Substitutions in a nanobody designed against an EFTu-like domain

The target is a translation elongation factor EFTu-like domain-containing protein, possibly represented here by just one domain.

Target sequence: MEEGKLIGKVTHYFGKIGVAVIQLEDTLKVGDTIRIVGGQTDFTQTIESMEIEHKKVQEAKAGESVGVKVIQKVREGYKVYKL

Starting nanobody, numbered sequentially along the chain: QVQLVESGGGLVQAGGSLRLSCAASGSISSFDSMGWYRQAPGKQREVVATSRIGRSPNYADSVKGRFTISRDNDKNTVDLQMNNLKPEDTADYYCRAYRTPSEKWVKLYWGQGTQVTVSS

All structures and binding effects described here were predicted by computation, and none was measured.

The first variant carried P57G in the binder's CDR2, where the proline formed a hydrogen bond to target Q40 through its backbone. Predicted binding was unchanged, and the starting design remained the running best. Glycine kept only marginal contact with Q40. Proline restricts a backbone and glycine frees it, so the result suggested that neither the ring's rigidity nor this hydrogen bond mattered much on its own.

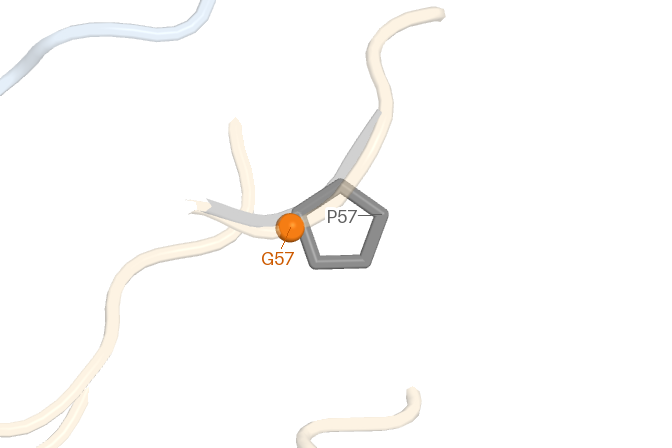
Close-up of P57G, with the old side chain in gray and the new one in orange; target residues, blue in these close-ups, are too distant to be drawn here. These views use one predicted model apiece and draw its polar contacts as dashes; the description keeps to bonds found in a majority of the models.

S56A changed the neighboring CDR2 residue, a serine that only grazed target Q40. The substitution was predicted to be neutral and was not kept. Alanine brushed Q40 just as lightly. Going from serine to alanine removes only a hydroxyl group, and this one apparently did little for the interface.

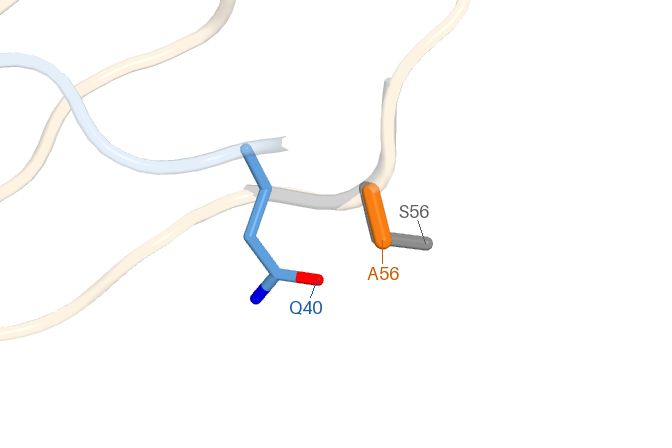
Close-up of S56A, with target Q40.

Y59L replaced a CDR2 tyrosine that made glancing contact with target Q72. No appreciable change in affinity was expected, and the running best stayed as it was. Leucine had no persistent contact with the target. The aromatic ring had probably been too peripheral for its loss to matter.

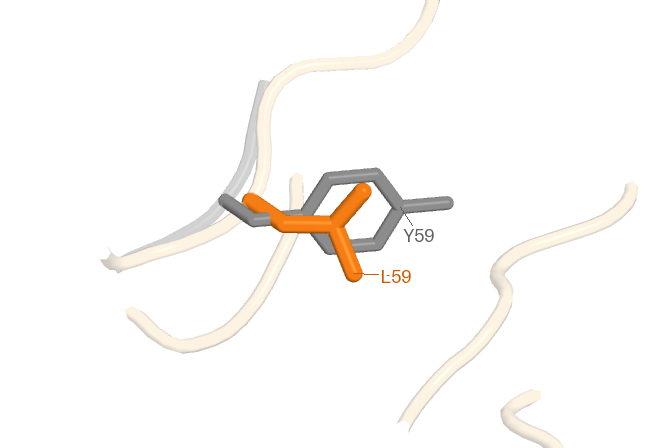
Close-up of Y59L, with no target residue near enough to be drawn.

Y59H put a smaller, more polar ring in place of the same tyrosine at the fringe of target Q72. Predicted binding was again unchanged, and tyrosine was retained. Like leucine, histidine made no lasting contact. With both an aliphatic and a polar replacement tolerated, position 59 appeared to contribute little to recognition.

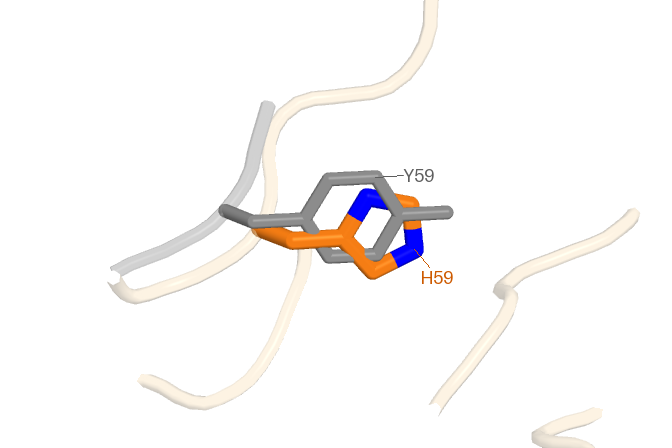
Close-up of Y59H, with no target residue near enough to be drawn.

N58Y introduced a large aromatic side chain in CDR2, where asparagine had packed against target Q40. This was predicted to be strongly deleterious, and the variant was discarded. The complex could no longer be modeled with confidence, so no contacts could be assigned to the tyrosine. One plausible reading was that the space beside Q40 suited a compact amide and could not accommodate the ring.

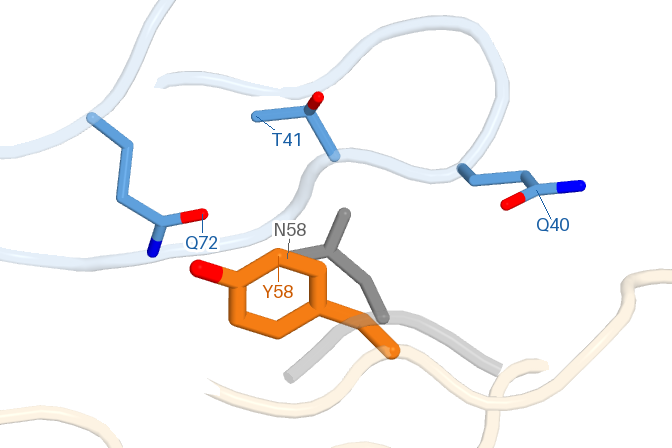
Close-up of N58Y, with target Q40, T41 and Q72.

In the binder's CDR3, Y98I replaced a tyrosine that lay against target R35 and D42. The substitution was expected to enhance affinity, and the variant became the running best. Isoleucine still packed on R35 but no longer on D42, which now formed a salt bridge with binder R96. Elsewhere, binder L108 stopped packing against target E2. The smaller side chain may have made room for the arginine to reach the aspartate, so the benefit could have come through a neighbor of the substituted residue.

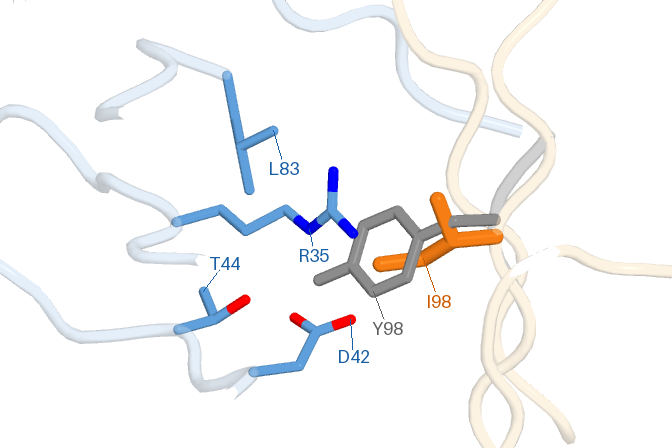
Close-up of Y98I, with target R35, D42, T44 and L83.

R55Y exchanged a CDR2 arginine that rested on target G39 and Q40. It was predicted to strengthen binding and joined Y98I in the running best. Tyrosine covered the same residues, while binder R52 lost its packing on Q40. Because the partners at position 55 stayed the same, the contacts alone did not explain the gain. Glycine leaves the backbone exposed, however, and a flat ring may have fitted this uncharged loop better than a long, flexible, charged side chain did.

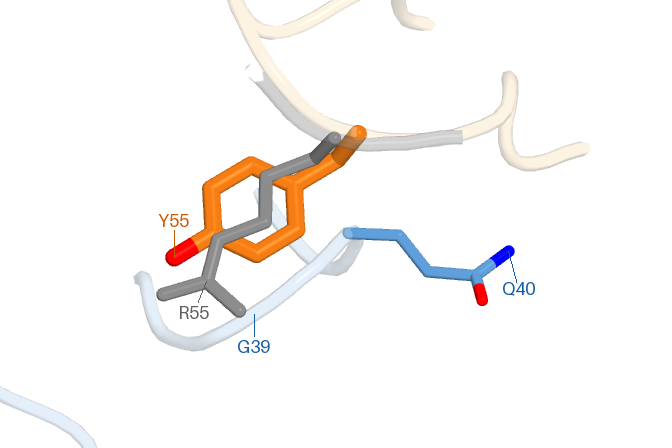
Close-up of R55Y, with target G39 and Q40.

Y55G then removed the side chain that lay over target G39 and Q40. Predicted binding was sharply reduced, so tyrosine stayed. No reliable binding arrangement emerged for this variant. Taken together, arginine, tyrosine and glycine suggested that position 55 needed a side chain large enough to cover the target loop, with the ring doing it best. Glycine may also have made CDR2 too flexible.

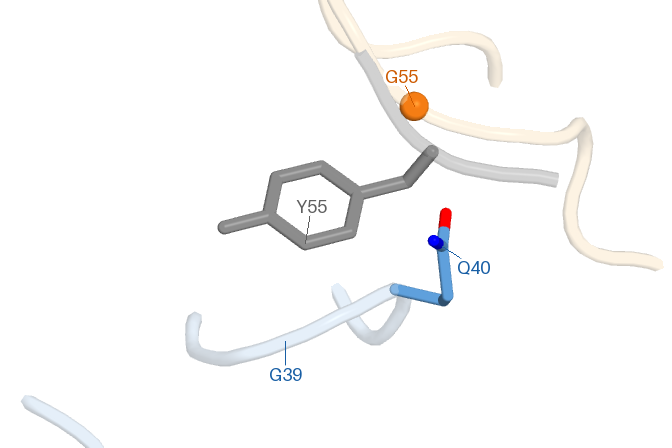
Close-up of Y55G, with target G39 and Q40.

K104N altered a CDR3 lysine whose backbone was hydrogen bonded to the backbone of target L6. The change was computed to be unfavorable and was not carried forward. Asparagine preserved that hydrogen bond, and the contacts gave no explanation for the decline. Lysine's length or charge may have mattered indirectly, for instance by influencing the shape of the loop.

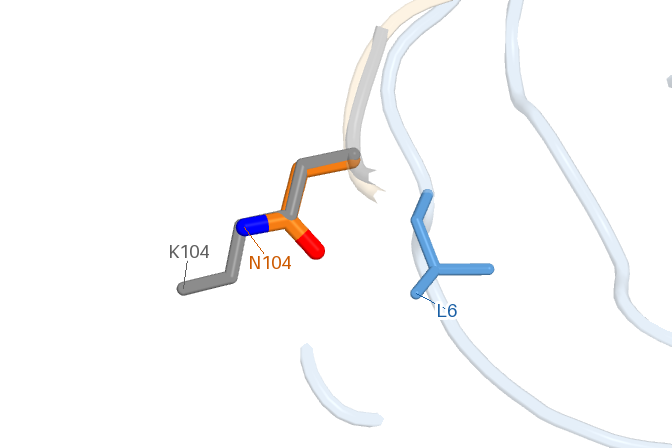
Close-up of K104N, with target L6.

Further along CDR3, L108Q replaced a leucine that packed on target L83 and shared a backbone hydrogen bond with target E2. This was predicted to be highly beneficial, and it entered the running best alongside Y98I and R55Y. Glutamine kept both interactions, added hydrogen bonds to target E2 and T44, and packed against T44. Binder R96 also settled against target D42 and F43 and gained a hydrogen bond to the D42 backbone, while binder Y37 lost its packing on T44. The site was evidently more polar than the leucine had implied. Glutamine probably suited it because its methylene groups could still lie against L83 while its amide engaged polar neighbors, which a leucine side chain cannot do.

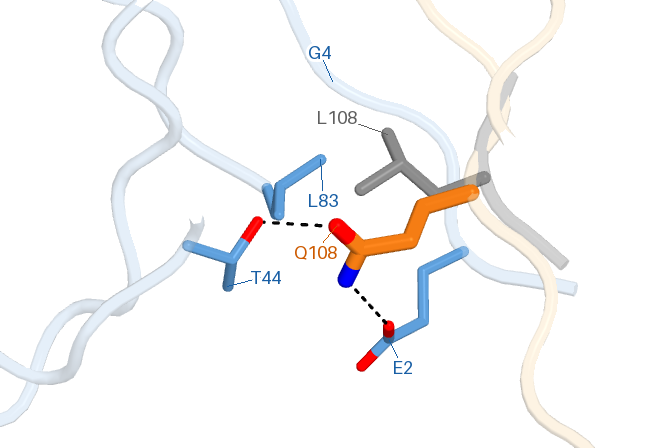
Close-up of L108Q, with target E2, G4, T44 and L83.

R96N shortened and neutralized a CDR3 arginine. In the running best, this residue formed a salt bridge with target D42, hydrogen bonded to the D42 backbone and to T44, and packed on D42 and F43, although it also sat near the like charge of target R35. The substitution was expected to reduce affinity greatly, and arginine was retained. Asparagine made no sustained contact with the target, and binder Y37 regained its packing on T44. The shorter side chain most likely lacked both the reach and the charge to engage this strand. Any relief from repulsion by R35 seemed small beside that loss.

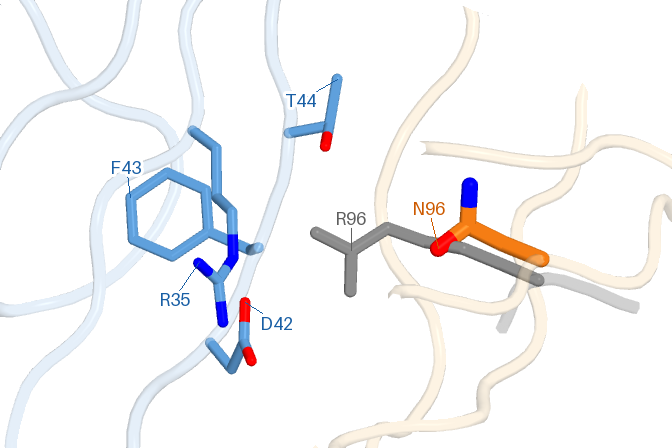
Close-up of R96N, with target R35, D42, F43 and T44.

Y109V placed a small, branched residue at the end of CDR3, where tyrosine had packed on target M1. Predicted binding fell steeply, and the running best was unaltered. Valine still touched M1, and packing appeared between binder Y37 and target T44, binder R99 and target M1, and binder K107 and target E3. Meanwhile, binder R96 lost its packing on target D42 and F43 and its hydrogen bond to the D42 backbone. These scattered shifts suggested that the tyrosine helped hold CDR3 in position, besides offering methionine a broader surface. The added contacts did not amount to a better predicted fit.

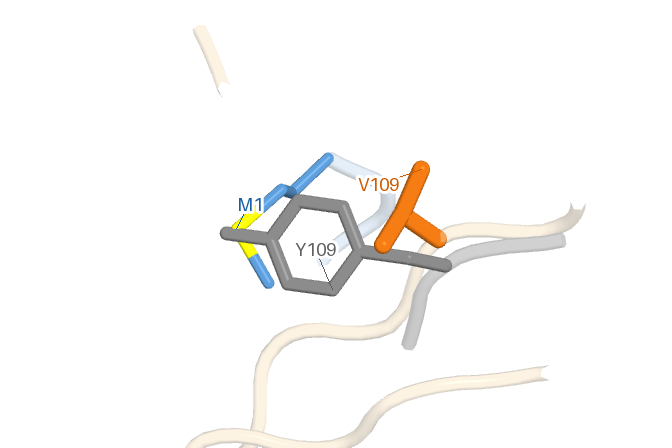
Close-up of Y109V, with target M1.

V106I added a methylene group to a CDR3 valine that packed on target G4, R35 and Y81 and paired with the G4 backbone. The substitution was predicted to be neutral, so valine remained. Isoleucine kept the backbone hydrogen bond and the packing on G4 and Y81, but touched target L83 in place of R35. Either branched hydrophobic side chain appeared to fit. Binder R96 lost the same contacts here as in Y109V, which indicated that those losses alone could not account for the large predicted penalty in that variant.

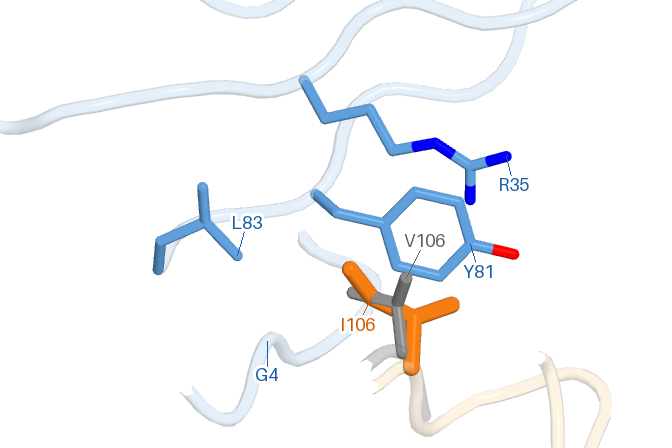
Close-up of V106I, with target G4, R35, Y81 and L83.

E103D shortened a CDR3 glutamate that formed a salt bridge with target K79 and, through its backbone, a hydrogen bond to target Y81. Predicted binding was essentially unchanged, and glutamate was kept. Aspartate maintained the bond to Y81 but not the salt bridge. The direct ion pair therefore seemed dispensable, at least while a small acidic residue occupied the position. Salt bridges exposed to water often contribute little, which may have been the case here.

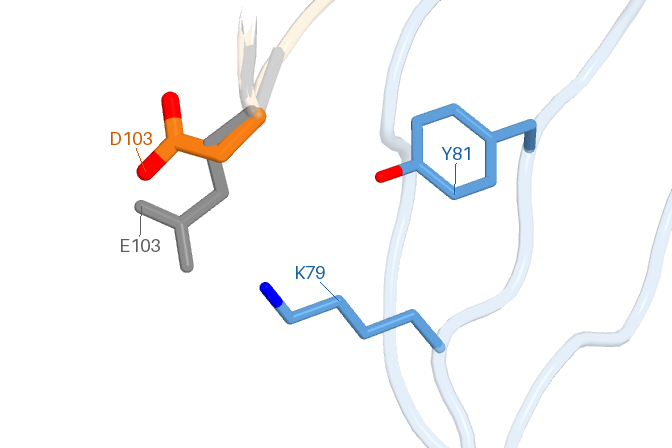
Close-up of E103D, with target K79 and Y81.

K104V returned to the binder lysine that paired through its backbone with target L6. It was predicted to weaken binding severely and was set aside. Valine kept the backbone bond and added packing on target K5. Elsewhere, hydrogen bonds were lost from binder T50 to the target D42 backbone and from the binder P57 backbone to target Q40, and binder R96 no longer packed on D42. Both replacements at position 104 were shorter and uncharged, and both fared worse with the backbone pairing intact. Lysine's length or charge thus seemed to matter, although the local contacts did not show why.

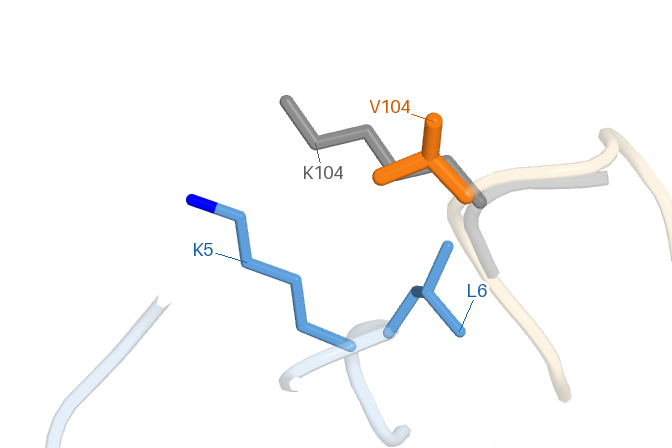
Close-up of K104V, with target K5 and L6.

E103Y put an aromatic ring in place of the binder glutamate that paired with target K79 and bonded through its backbone to target Y81. This was computed to be very unfavorable, and the running best stood. Tyrosine retained the Y81 bond and packed on target L6 and K79, but the salt bridge disappeared, as did the hydrogen bonds from binder T50 and R96 to the target D42 backbone. Since aspartate had given up the salt bridge without a predicted cost, that loss was an insufficient explanation. More likely, the ring's bulk or the removal of the negative charge disturbed how the nanobody sat on the target.

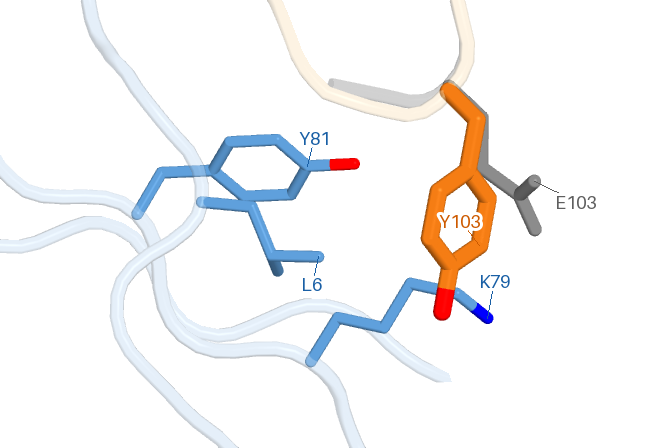
Close-up of E103Y, with target L6, K79 and Y81.

The best design overall combined R55Y, Y98I and L108Q. Its predicted binding was greatly improved over the start, and its interface was modeled with confidence.

Final nanobody sequence: QVQLVESGGGLVQAGGSLRLSCAASGSISSFDSMGWYRQAPGKQREVVATSRIGYSPNYADSVKGRFTISRDNDKNTVDLQMNNLKPEDTADYYCRAIRTPSEKWVKQYWGQGTQVTVSS

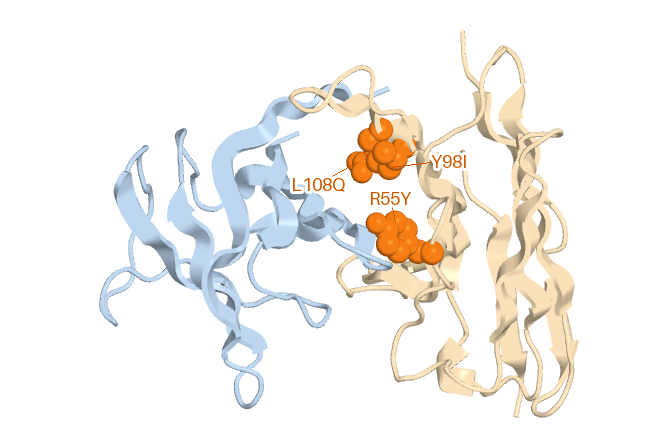
The whole final complex, with the target in pale blue, the binder in pale orange and the side chains that differ from the start as orange spheres.

Against this target, the predictions favored a binder whose CDR3 paired backbone to backbone with target E2, G4 and L6 through positions 108, 106 and 104. Along that stretch they favored lysine at 104, valine or isoleucine at 106, glutamine at 108 to bond with target E2 and T44, and tyrosine at 109 against target M1. An acidic residue of either length suited position 103.

Around target D42, the predictions favored the long, positive arginine at binder position 96, with isoleucine rather than tyrosine at 98. Binder S33, T50 and R52 also contacted D42 but were never varied. At the target's G39 and Q40 loop, the preference was for an aromatic ring at binder position 55 and the compact asparagine at 58, which in the final model bonded to target T41 and Q72. Positions 56, 57 and 59 tolerated the substitutions tried. The changes to avoid, according to the predictions, were glycine at 55, a bulky ring at 58 or 103, a short uncharged residue at 96 or 104, and valine at 109.